# Mutating a minibinder against a 4'-phosphopantetheinyl transferase

The surface this binder covered was mostly β-strand, with hydrophobic side chains bordered by polar and acidic ones. It belonged to a 4'-phosphopantetheinyl transferase superfamily protein from Mycoplasmatota, and the sequence used may represent one domain.

Target sequence: MISIDLTKIKRFRKISFQAIKRILHPAEIEDFLNLDKTKKTIFLATRWALKECIFKIDNSLFEFKNILIEKTTNGKYIFKDFQLSTTNEDGYVVAVAFKS

Starting binder, a helical protein of 93 residues: DDFDEDEEFTEEEEEELQEILRQYEPFTRGIPPRTFLRLFSRLFSKLFDNEEFRRSVIRQASELEARGAPRNFLYLFYRLMIILFRRRRRRRR

Here is the predicted structure of the unmutated complex.
């Protein structure tokens, strides 16, 4: 199963902290708070796009705050047995998830 | 155009690419075509050698074709992937 999501980064520029808590896992919020303003917005957009892809494959994962996506030092995104990839350019993020 | 300057698409590939972008304009509306292609080229690069990923894309695209629903985002991604794979093969010769 494969899913793809394309998202405008600017959607996440003026989002309330309450909304952020619905999107990010508590451990992700810690990483988020340590980022500068520009990187905060990209982080949110990226995590939302990845979680949207995960949800499209597994509809039981509808509460994004319960999804903890880890990132290795090599930049690889990890969540369960999903294979994840993402990139951004010119204010857009594209993400893909797949699972056999 | 600008995309041609960055890479070596054949004339046939360029025509196919323009047709795909035109067909899927409603799904890509609001994103510049160059940005869209660059995003997907980069994403494909990361996944090019992942055989499990390639099989999954081909399988799902075939299922969508069989159901007669070719105008969705996954099928667009499949079409772009084929073009990019052919280009990558030429460069590796």
């Amino acid at each position: 199963m494969i899913s793809i999501d394309l998202t405008k980064i600017k959607r996440f520029r003026k989002i309330s902290f309450q909304a952020i808590k619905r999107i990010l896992h508590p451990a992700e919020i810690e990483d988020f708070l340590n980022l500068d303003k520009t990187k905060k917005t990209i982080f949110l957009a990226t995590r939302w796009a990845l979680k949207e892809c995960i949800f499209k494959i597994d509809n039981s994962l509808f509460e994004f705050k319960n999804i903890l996506i880890e990132k290795t030092t090599n930049g690889k995104y990890i969540f369960k047995d999903f294979q994840l990839s993402t990139t951004n350019e010119d204010g857009y993020v594209v993400a893909v998830a797949f699972k056999s | 155009d600008d995309f041609d300057e960055d890479e070596e698409f054949t004339e046939e590939e360029e025509e196919e690419l323009q047709e795909i972008l035109r067909q899927y304009e409603p799904f890509t509306r609001g994103i510049p075509p160059r940005t869209f292609l660059r995003l997907f080229s980069r994403l494909f690069s990361k996944l090019f050698d992942n055989e499990e990923f390639r099989r999954s894309v081909i399988r799902q695209a075939s299922e969508l074709e069989a159901r007669g629903a070719p105008r969705n985002f996954l099928y667009l991604f499949y079409r772009l992937m084929i073009i990019l794979f052919r280009r990558r093969r030429r460069r590796r010769r």

The binder's second helix lay across the target's Ser85 to Asp90, Tyr92, Val94 and Val96. Its third helix met the target's Ile2, Gln83 and Phe98, while its fourth helix and a loop reached the target's Ile4 and Leu6.

All structures and effects described here came from computed models of the interface, and none was measured. Each mutant was compared with the parent sequence, the best design up to that point. Mutations always refer to the binder.

## Glu52→Asp and Leu74→Ile

With Glu52→Asp and Leu74→Ile, the binder was predicted to bind about as strongly as before. Glu52, in helix 3, had hydrogen-bonded to the target's Gln83 and Ser100 and rested against its Phe98; the shorter aspartate hardly reached them. In helix 4, Ile74 kept the leucine's contact with target Ile2 and added Ile4. Either the glutamate's bonds mattered little or gains elsewhere offset them. The parent sequence was kept.

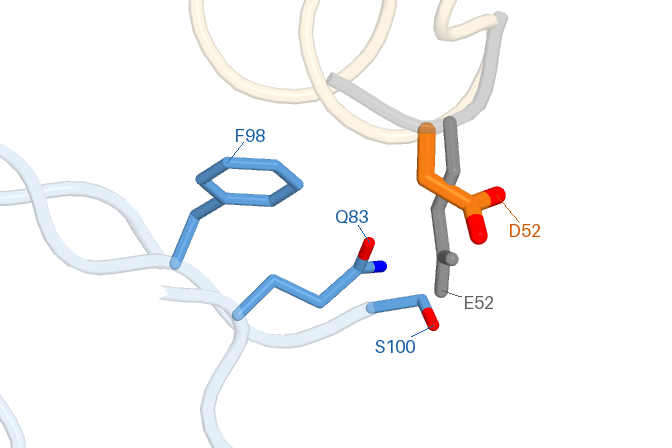
Glu52→Asp beside Gln83, Phe98 and Ser100, with the old side chain in gray, the new one in orange and target residues in blue. Each close-up shows one of several predicted models, with close polar atoms joined by dashes; a bond that most other predictions lack is treated as absent in the text.

## Phe36→Leu and Arg59→Pro

There was reason to expect that Phe36→Leu with Arg59→Pro would leave binding about the same. Phe36, in helix 2, had packed against target Leu6, which the smaller leucine only brushed. Arg59, in helix 3, had grazed target Met1, and proline made no lasting contact. The full aromatic ring at position 36 therefore seemed dispensable, but the mutant offered no reason to replace the parent.

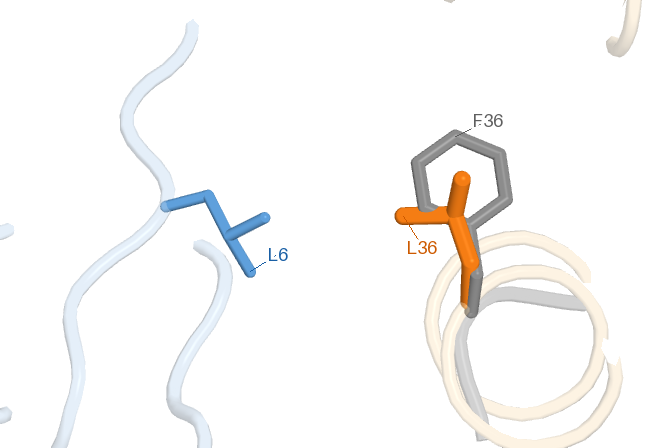
Phe36→Leu next to target Leu6.

## Glu52→Tyr and Phe53→Gly

For Glu52→Tyr with Phe53→Gly, the model expected binding to fall sharply. The mutant could not be placed reliably on the target, so its contacts were unknown. Phe53 had packed against the target's Ile2 and Phe98. Glycine removed that ring and tends to destabilize helices, while tyrosine put a bulky ring where Glu52 had made hydrogen bonds. Either could have been responsible, and both were dropped.

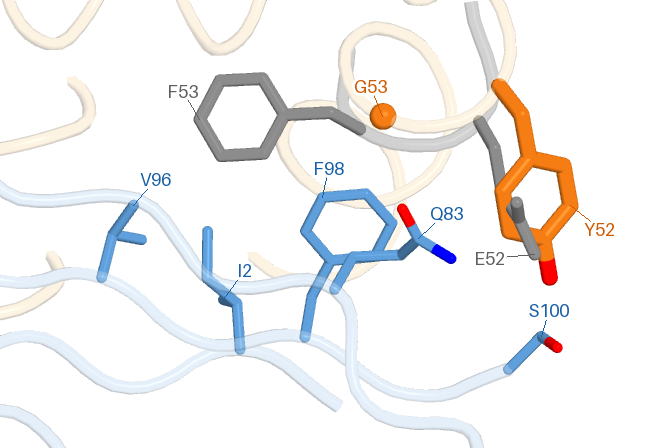
Glu52→Tyr and Phe53→Gly with target Ile2, Gln83, Val96, Phe98 and Ser100.

## Phe36→Tyr and Phe53→Gln

Bearing Phe36→Tyr and Phe53→Gln, the binder was predicted to bind far less strongly, and its position became uncertain. Both mutations brought polar groups to hydrophobic contacts: a hydroxyl near target Leu6, and an amide near target Ile2 and Phe98. Burying such groups without partners is costly, which may explain the loss. Neither was retained.

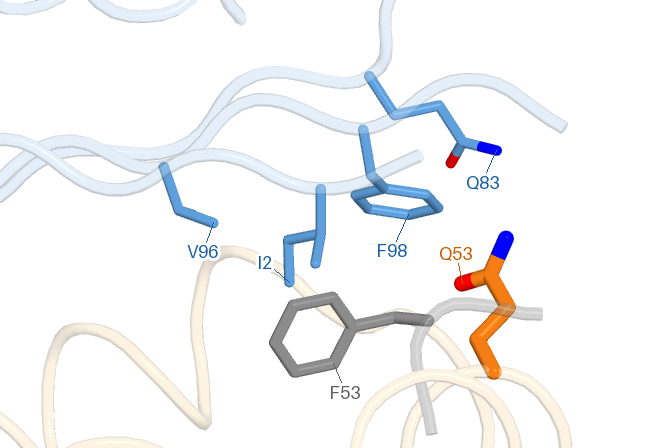
Phe53→Gln, overlaid on the parent's pose, with target Ile2, Gln83, Val96 and Phe98.

## Thr35→Ala and Lys46→Tyr

Once edited by Thr35→Ala and Lys46→Tyr, the binder was expected to bind much more weakly, with no dependable placement. In helix 2, Thr35 had touched target Glu89 and hydrogen-bonded to Asp90, while Lys46 had bonded to the backbone of target Thr86. Alanine has no hydroxyl, and tyrosine lacks lysine's flexible reach. Their separate effects were unknown, and the parent stood.

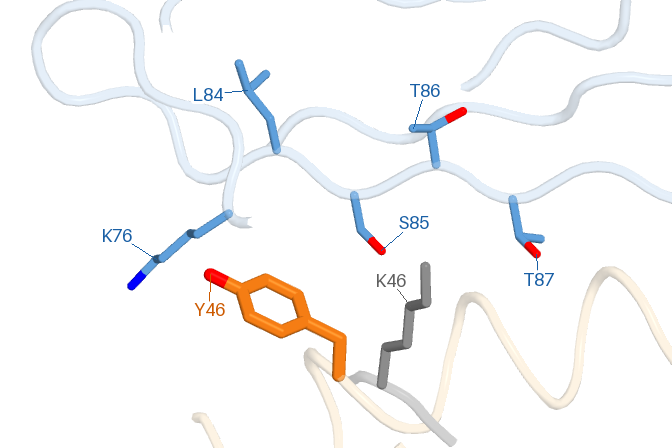
Lys46→Tyr with target Lys76, Leu84, Ser85, Thr86 and Thr87.

## Phe53→Met

The modelling gave reason to expect that Phe53→Met would make binding neither appreciably stronger nor weaker. Methionine kept the contact with target Phe98 and exchanged target Ile2 for Gln83, while binder Leu43 and Leu47 lost some packing. A large, flexible hydrophobic side chain could apparently stand in for the ring. The parent kept its phenylalanine.

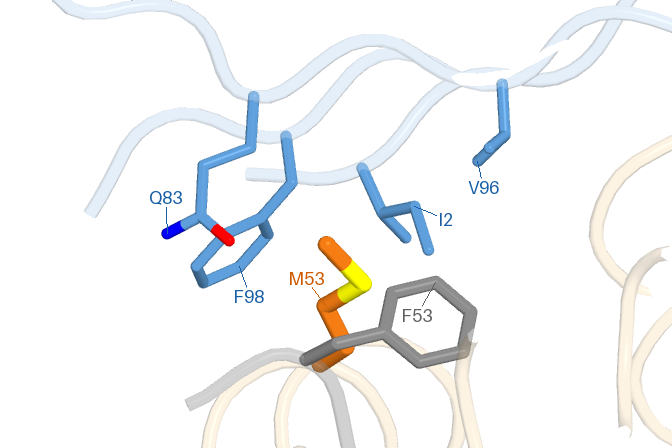
Phe53→Met among target Ile2, Gln83, Val96 and Phe98.

## Leu39→Lys and Glu52→Phe

For Leu39→Lys with Glu52→Phe, predicted binding dropped steeply, and no trustworthy complex emerged. Leu39, in helix 2, had nestled among the target's Thr87, Asn88, Glu89, Tyr92 and Val94. Lysine there might bury a charge, even with acidic residues nearby. Phenylalanine also removed the hydrogen-bonding ability of position 52, so the cause remained ambiguous. Both were discarded.

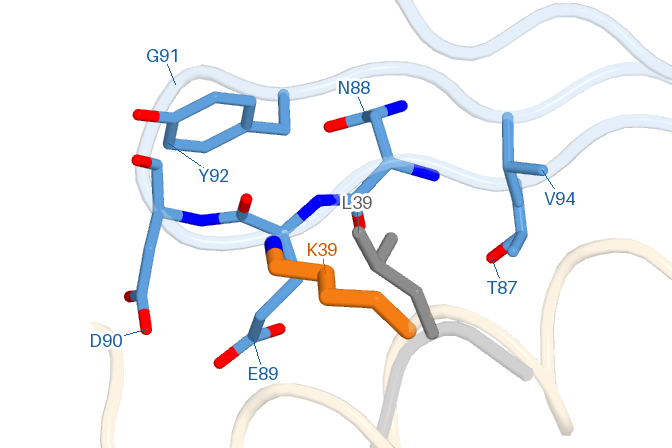
Leu39→Lys, overlaid on the parent's pose, with target Thr87 through Tyr92 and Val94.

## Leu43→His and Ser56→Ala

Carrying Leu43→His and Ser56→Ala, the binder had much weaker predicted binding and no convincing orientation. Leu43, in helix 2, had covered the target's Ser85, Thr86, Val94 and Val96, whereas Ser56, in helix 3, had only skimmed the target's Met1 and Ile2. A polar histidine against the valines was the likelier cause, though it was not tested alone. The parent was unchanged.

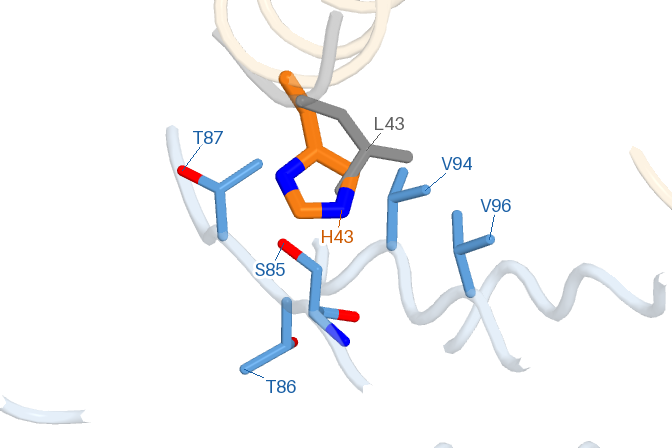
Leu43→His with target Ser85, Thr86, Thr87, Val94 and Val96.

## Ile31→Gly

With Ile31→Gly alone, the binder was predicted to bind far more weakly, and the model could not settle on a complex. Ile31, in the loop before helix 2, had packed against the target's Leu6 and Tyr92. Glycine probably left that patch uncovered and may also have loosened the loop. As a single mutation, this was direct evidence that the isoleucine mattered, and it stayed.

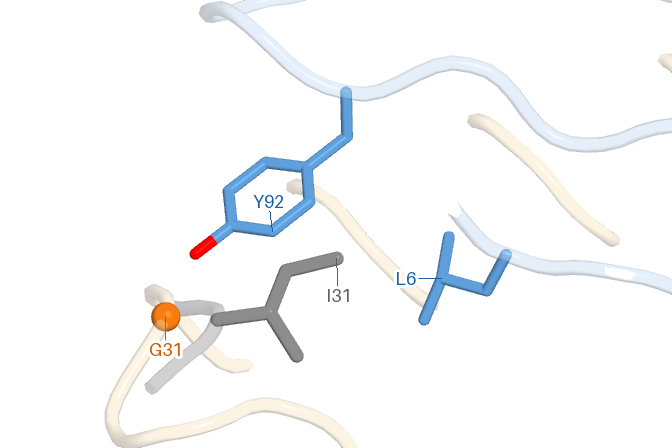
Ile31→Gly near target Leu6 and Tyr92.

## Phe53→Tyr

There was reason to expect that Phe53→Tyr would weaken binding. Tyrosine still lay against target Phe98 and gained packing and a hydrogen bond with Gln83, but left Ile2. Binder Glu52 also lost its bond to target Ser100, and binder Leu43 and Leu47 lost packing. Methionine had shed much the same packing without a predicted penalty, so the cost may have come from accommodating the hydroxyl. Tyrosine was not adopted.

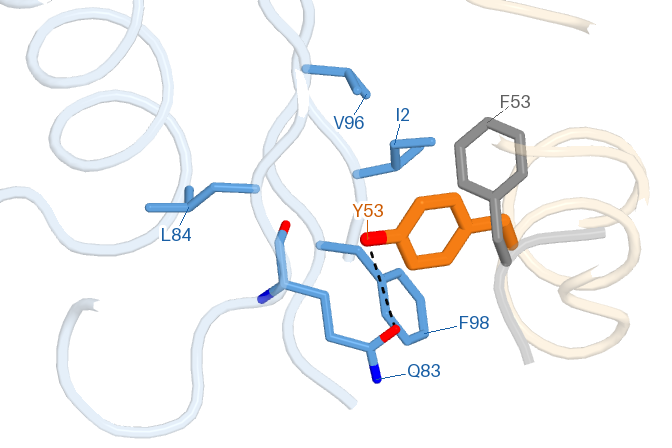
Phe53→Tyr with target Ile2, Gln83, Leu84, Val96 and Phe98.

## Arg42→Gly and Leu74→Phe

For Arg42→Gly with Leu74→Phe, the model expected binding roughly to hold. Arg42, in helix 2, had packed against target Thr87, formed a salt bridge with Glu89 and hydrogen-bonded to the backbone of Asn88. Glycine retained only a faint touch on Thr87. Phe74 contacted target Ile2, as leucine had. The arginine thus seemed less important than its contacts suggested, unless phenylalanine compensated. The parent remained in use.

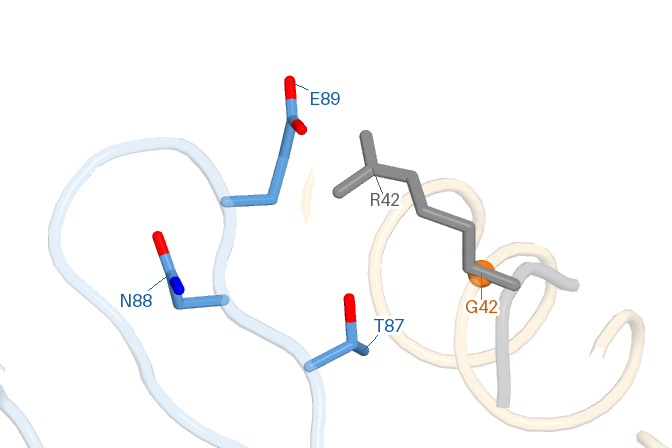
Arg42→Gly opposite target Thr87, Asn88 and Glu89.

## Thr35→His and Leu47→Asn

Bearing Thr35→His and Leu47→Asn, the binder was expected to bind far less strongly, and its placement was unreliable. Histidine might have crowded the target's Glu89 and Asp90, where threonine had fitted. Asparagine put a polar group in place of Leu47, which had packed from helix 2 against target Ser85 and Val96. Both explanations were plausible, and neither mutation was kept.

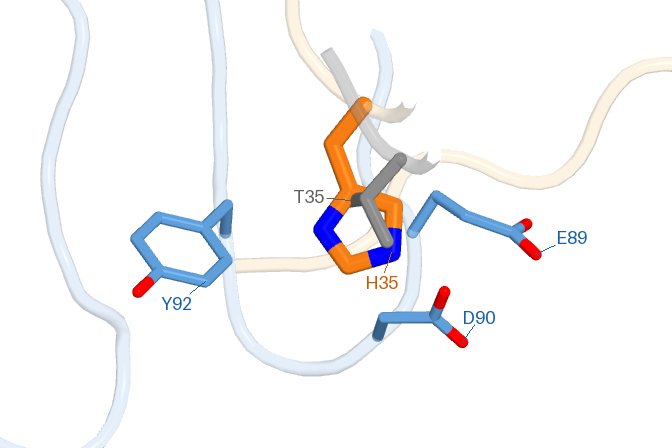
Thr35→His, overlaid on the parent's pose, with target Glu89, Asp90 and Tyr92.

## Phe36→His and Glu52→Leu

After Phe36→His and Glu52→Leu, the binder was predicted to bind much more weakly, without a well-defined position. Histidine brought polarity toward target Leu6, while leucine could not hydrogen-bond to target Gln83 or Ser100. Aspartate had been tolerated without those bonds, so any harm at position 52 might instead reflect lost charge or added hydrophobic bulk. The mutant was set aside.

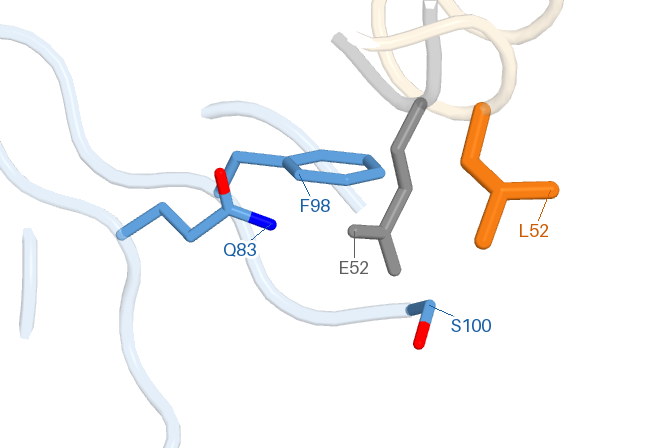
Glu52→Leu beside target Gln83, Phe98 and Ser100.

## Ile31→Asn and Lys46→Met

There was reason to expect far weaker binding from Ile31→Asn with Lys46→Met, and the binding geometry was again uncertain. Asparagine offered little hydrophobic surface to the target's Leu6 and Tyr92, and methionine could not replace lysine's hydrogen bond to the target's Thr86 backbone. The earlier glycine result made position 31 a suspect without clearing position 46. Neither mutation went forward.

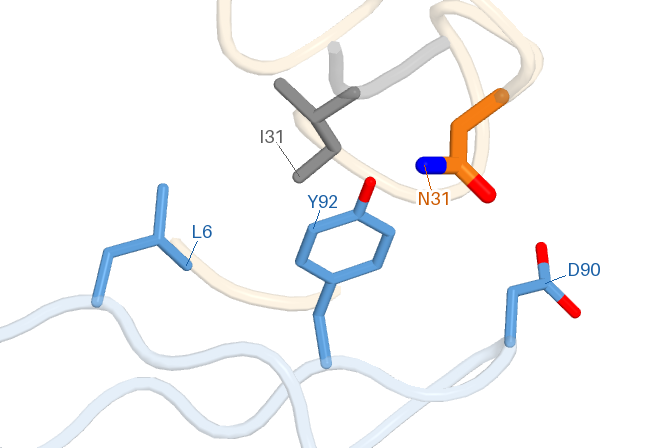
Ile31→Asn, overlaid on the parent's pose, with target Leu6, Asp90 and Tyr92.

## Arg38→Lys and Phe44→Glu

For Arg38→Lys with Phe44→Glu, both in helix 2, the model expected binding to rise. Arg38 had formed salt bridges with the target's Glu89 and Asp90; lysine kept only the bridge to Glu89 and also packed against that residue. Position 44 made no persistent target contact before or after. Elsewhere, binder Phe77 gained packing on target Val96, while binder Leu43 and Gln60 lost some contact. The helices may have settled differently, but neither mutation could be credited alone. This mutant became the parent sequence.

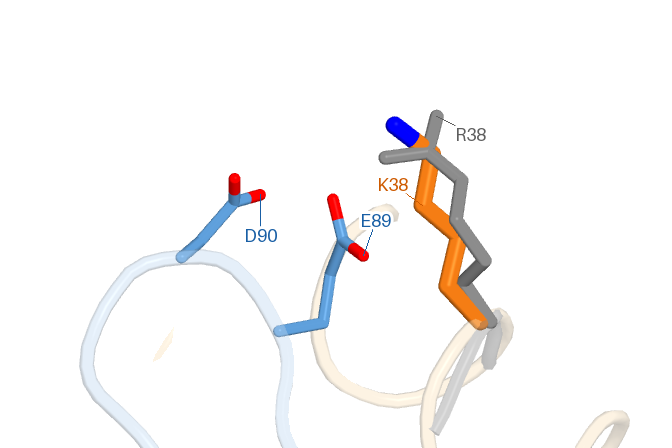
Arg38→Lys facing target Glu89 and Asp90.

## Phe27→Tyr

Bearing Phe27→Tyr, the new parent was predicted to bind more strongly still. Neither side chain at this helix 1 position made sustained contact with the target, so contacts did not explain the gain. The added hydroxyl may have acted through the binder's own structure. Tyr27 joined Lys38 and Glu44 in the parent sequence.

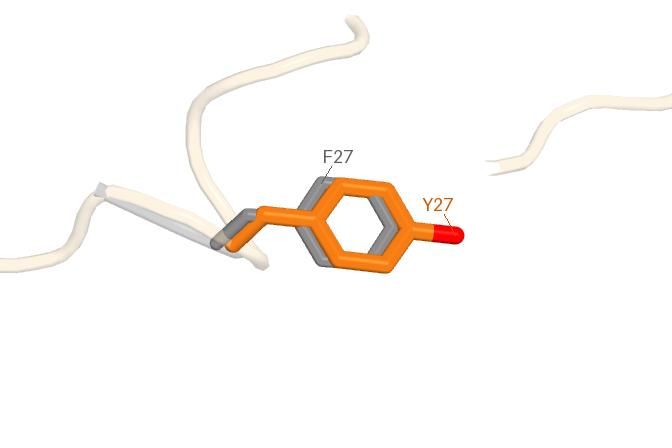
Phe27→Tyr, with no target residue close enough to be drawn.

## Arg29→Gln

With Arg29→Gln, the binder was predicted to bind far less strongly. Arg29, in the loop after helix 1, had made no stable target contact, whereas glutamine hydrogen-bonded to the backbone of target Leu6. Binder Phe53, Val57 and Phe73 also gained packing, on target Val96, Ile2 and Asp5 respectively. These additions left the loss unexplained, and showed that more contacts need not mean a better design. Arginine was retained.

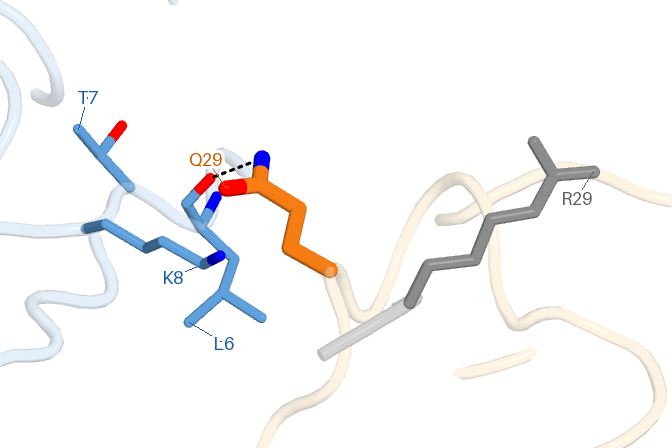
Arg29→Gln near target Leu6, Thr7 and Lys8.

## The resulting design

The best design carried Phe27→Tyr, Arg38→Lys and Phe44→Glu. Its interface was modelled with confidence, and its predicted binding was far stronger than that of the starting binder.

Final sequence: DDFDEDEEFTEEEEEELQEILRQYEPYTRGIPPRTFLKLFSRLESKLFDNEEFRRSVIRQASELEARGAPRNFLYLFYRLMIILFRRRRRRRR

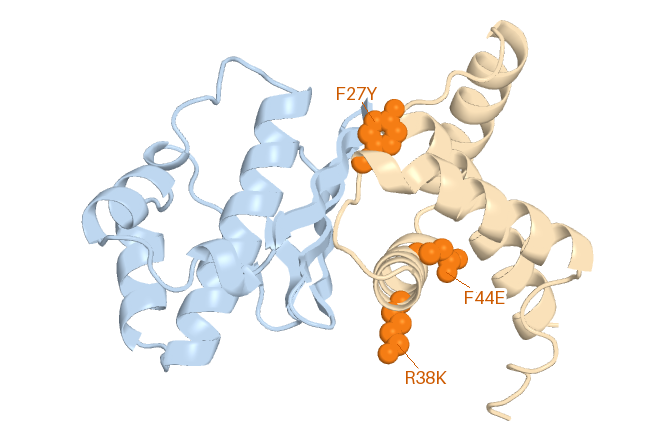
The whole final complex, with the target in pale blue, the binder in pale orange and side chains that differ from the start as orange spheres.

## What this target wants from a binder

The predictions favored hydrophobic cover over the target's strands. The clearest cases were binder Ile31, against target Leu6 and Tyr92, and a large nonpolar residue at binder position 53, phenylalanine or methionine, against target Phe98. Binder Leu39, Leu43 and Leu47 covered the area around target Val94 and Val96, and polar replacements fared badly, though always alongside another mutation. Binder Phe73 and Phe77 covered target Ile4 but were never varied. Position 36 accepted leucine, and position 74 accepted isoleucine or phenylalanine.

Around the edges, the favored design had Thr35 and Lys38 facing target Asp90 and Glu89, Lys46 reaching the target's Thr86 backbone, and an acidic residue at position 52. That evidence also came from paired mutations, and binder Arg42 appeared replaceable. The predictions further favored Tyr27, Arg29 and, together with Lys38, Glu44, although none held a steady target contact.

Above all, the predictions argued against glycine at position 31, polar groups at the hydrophobic contacts, and judging a mutation by a new hydrogen bond alone.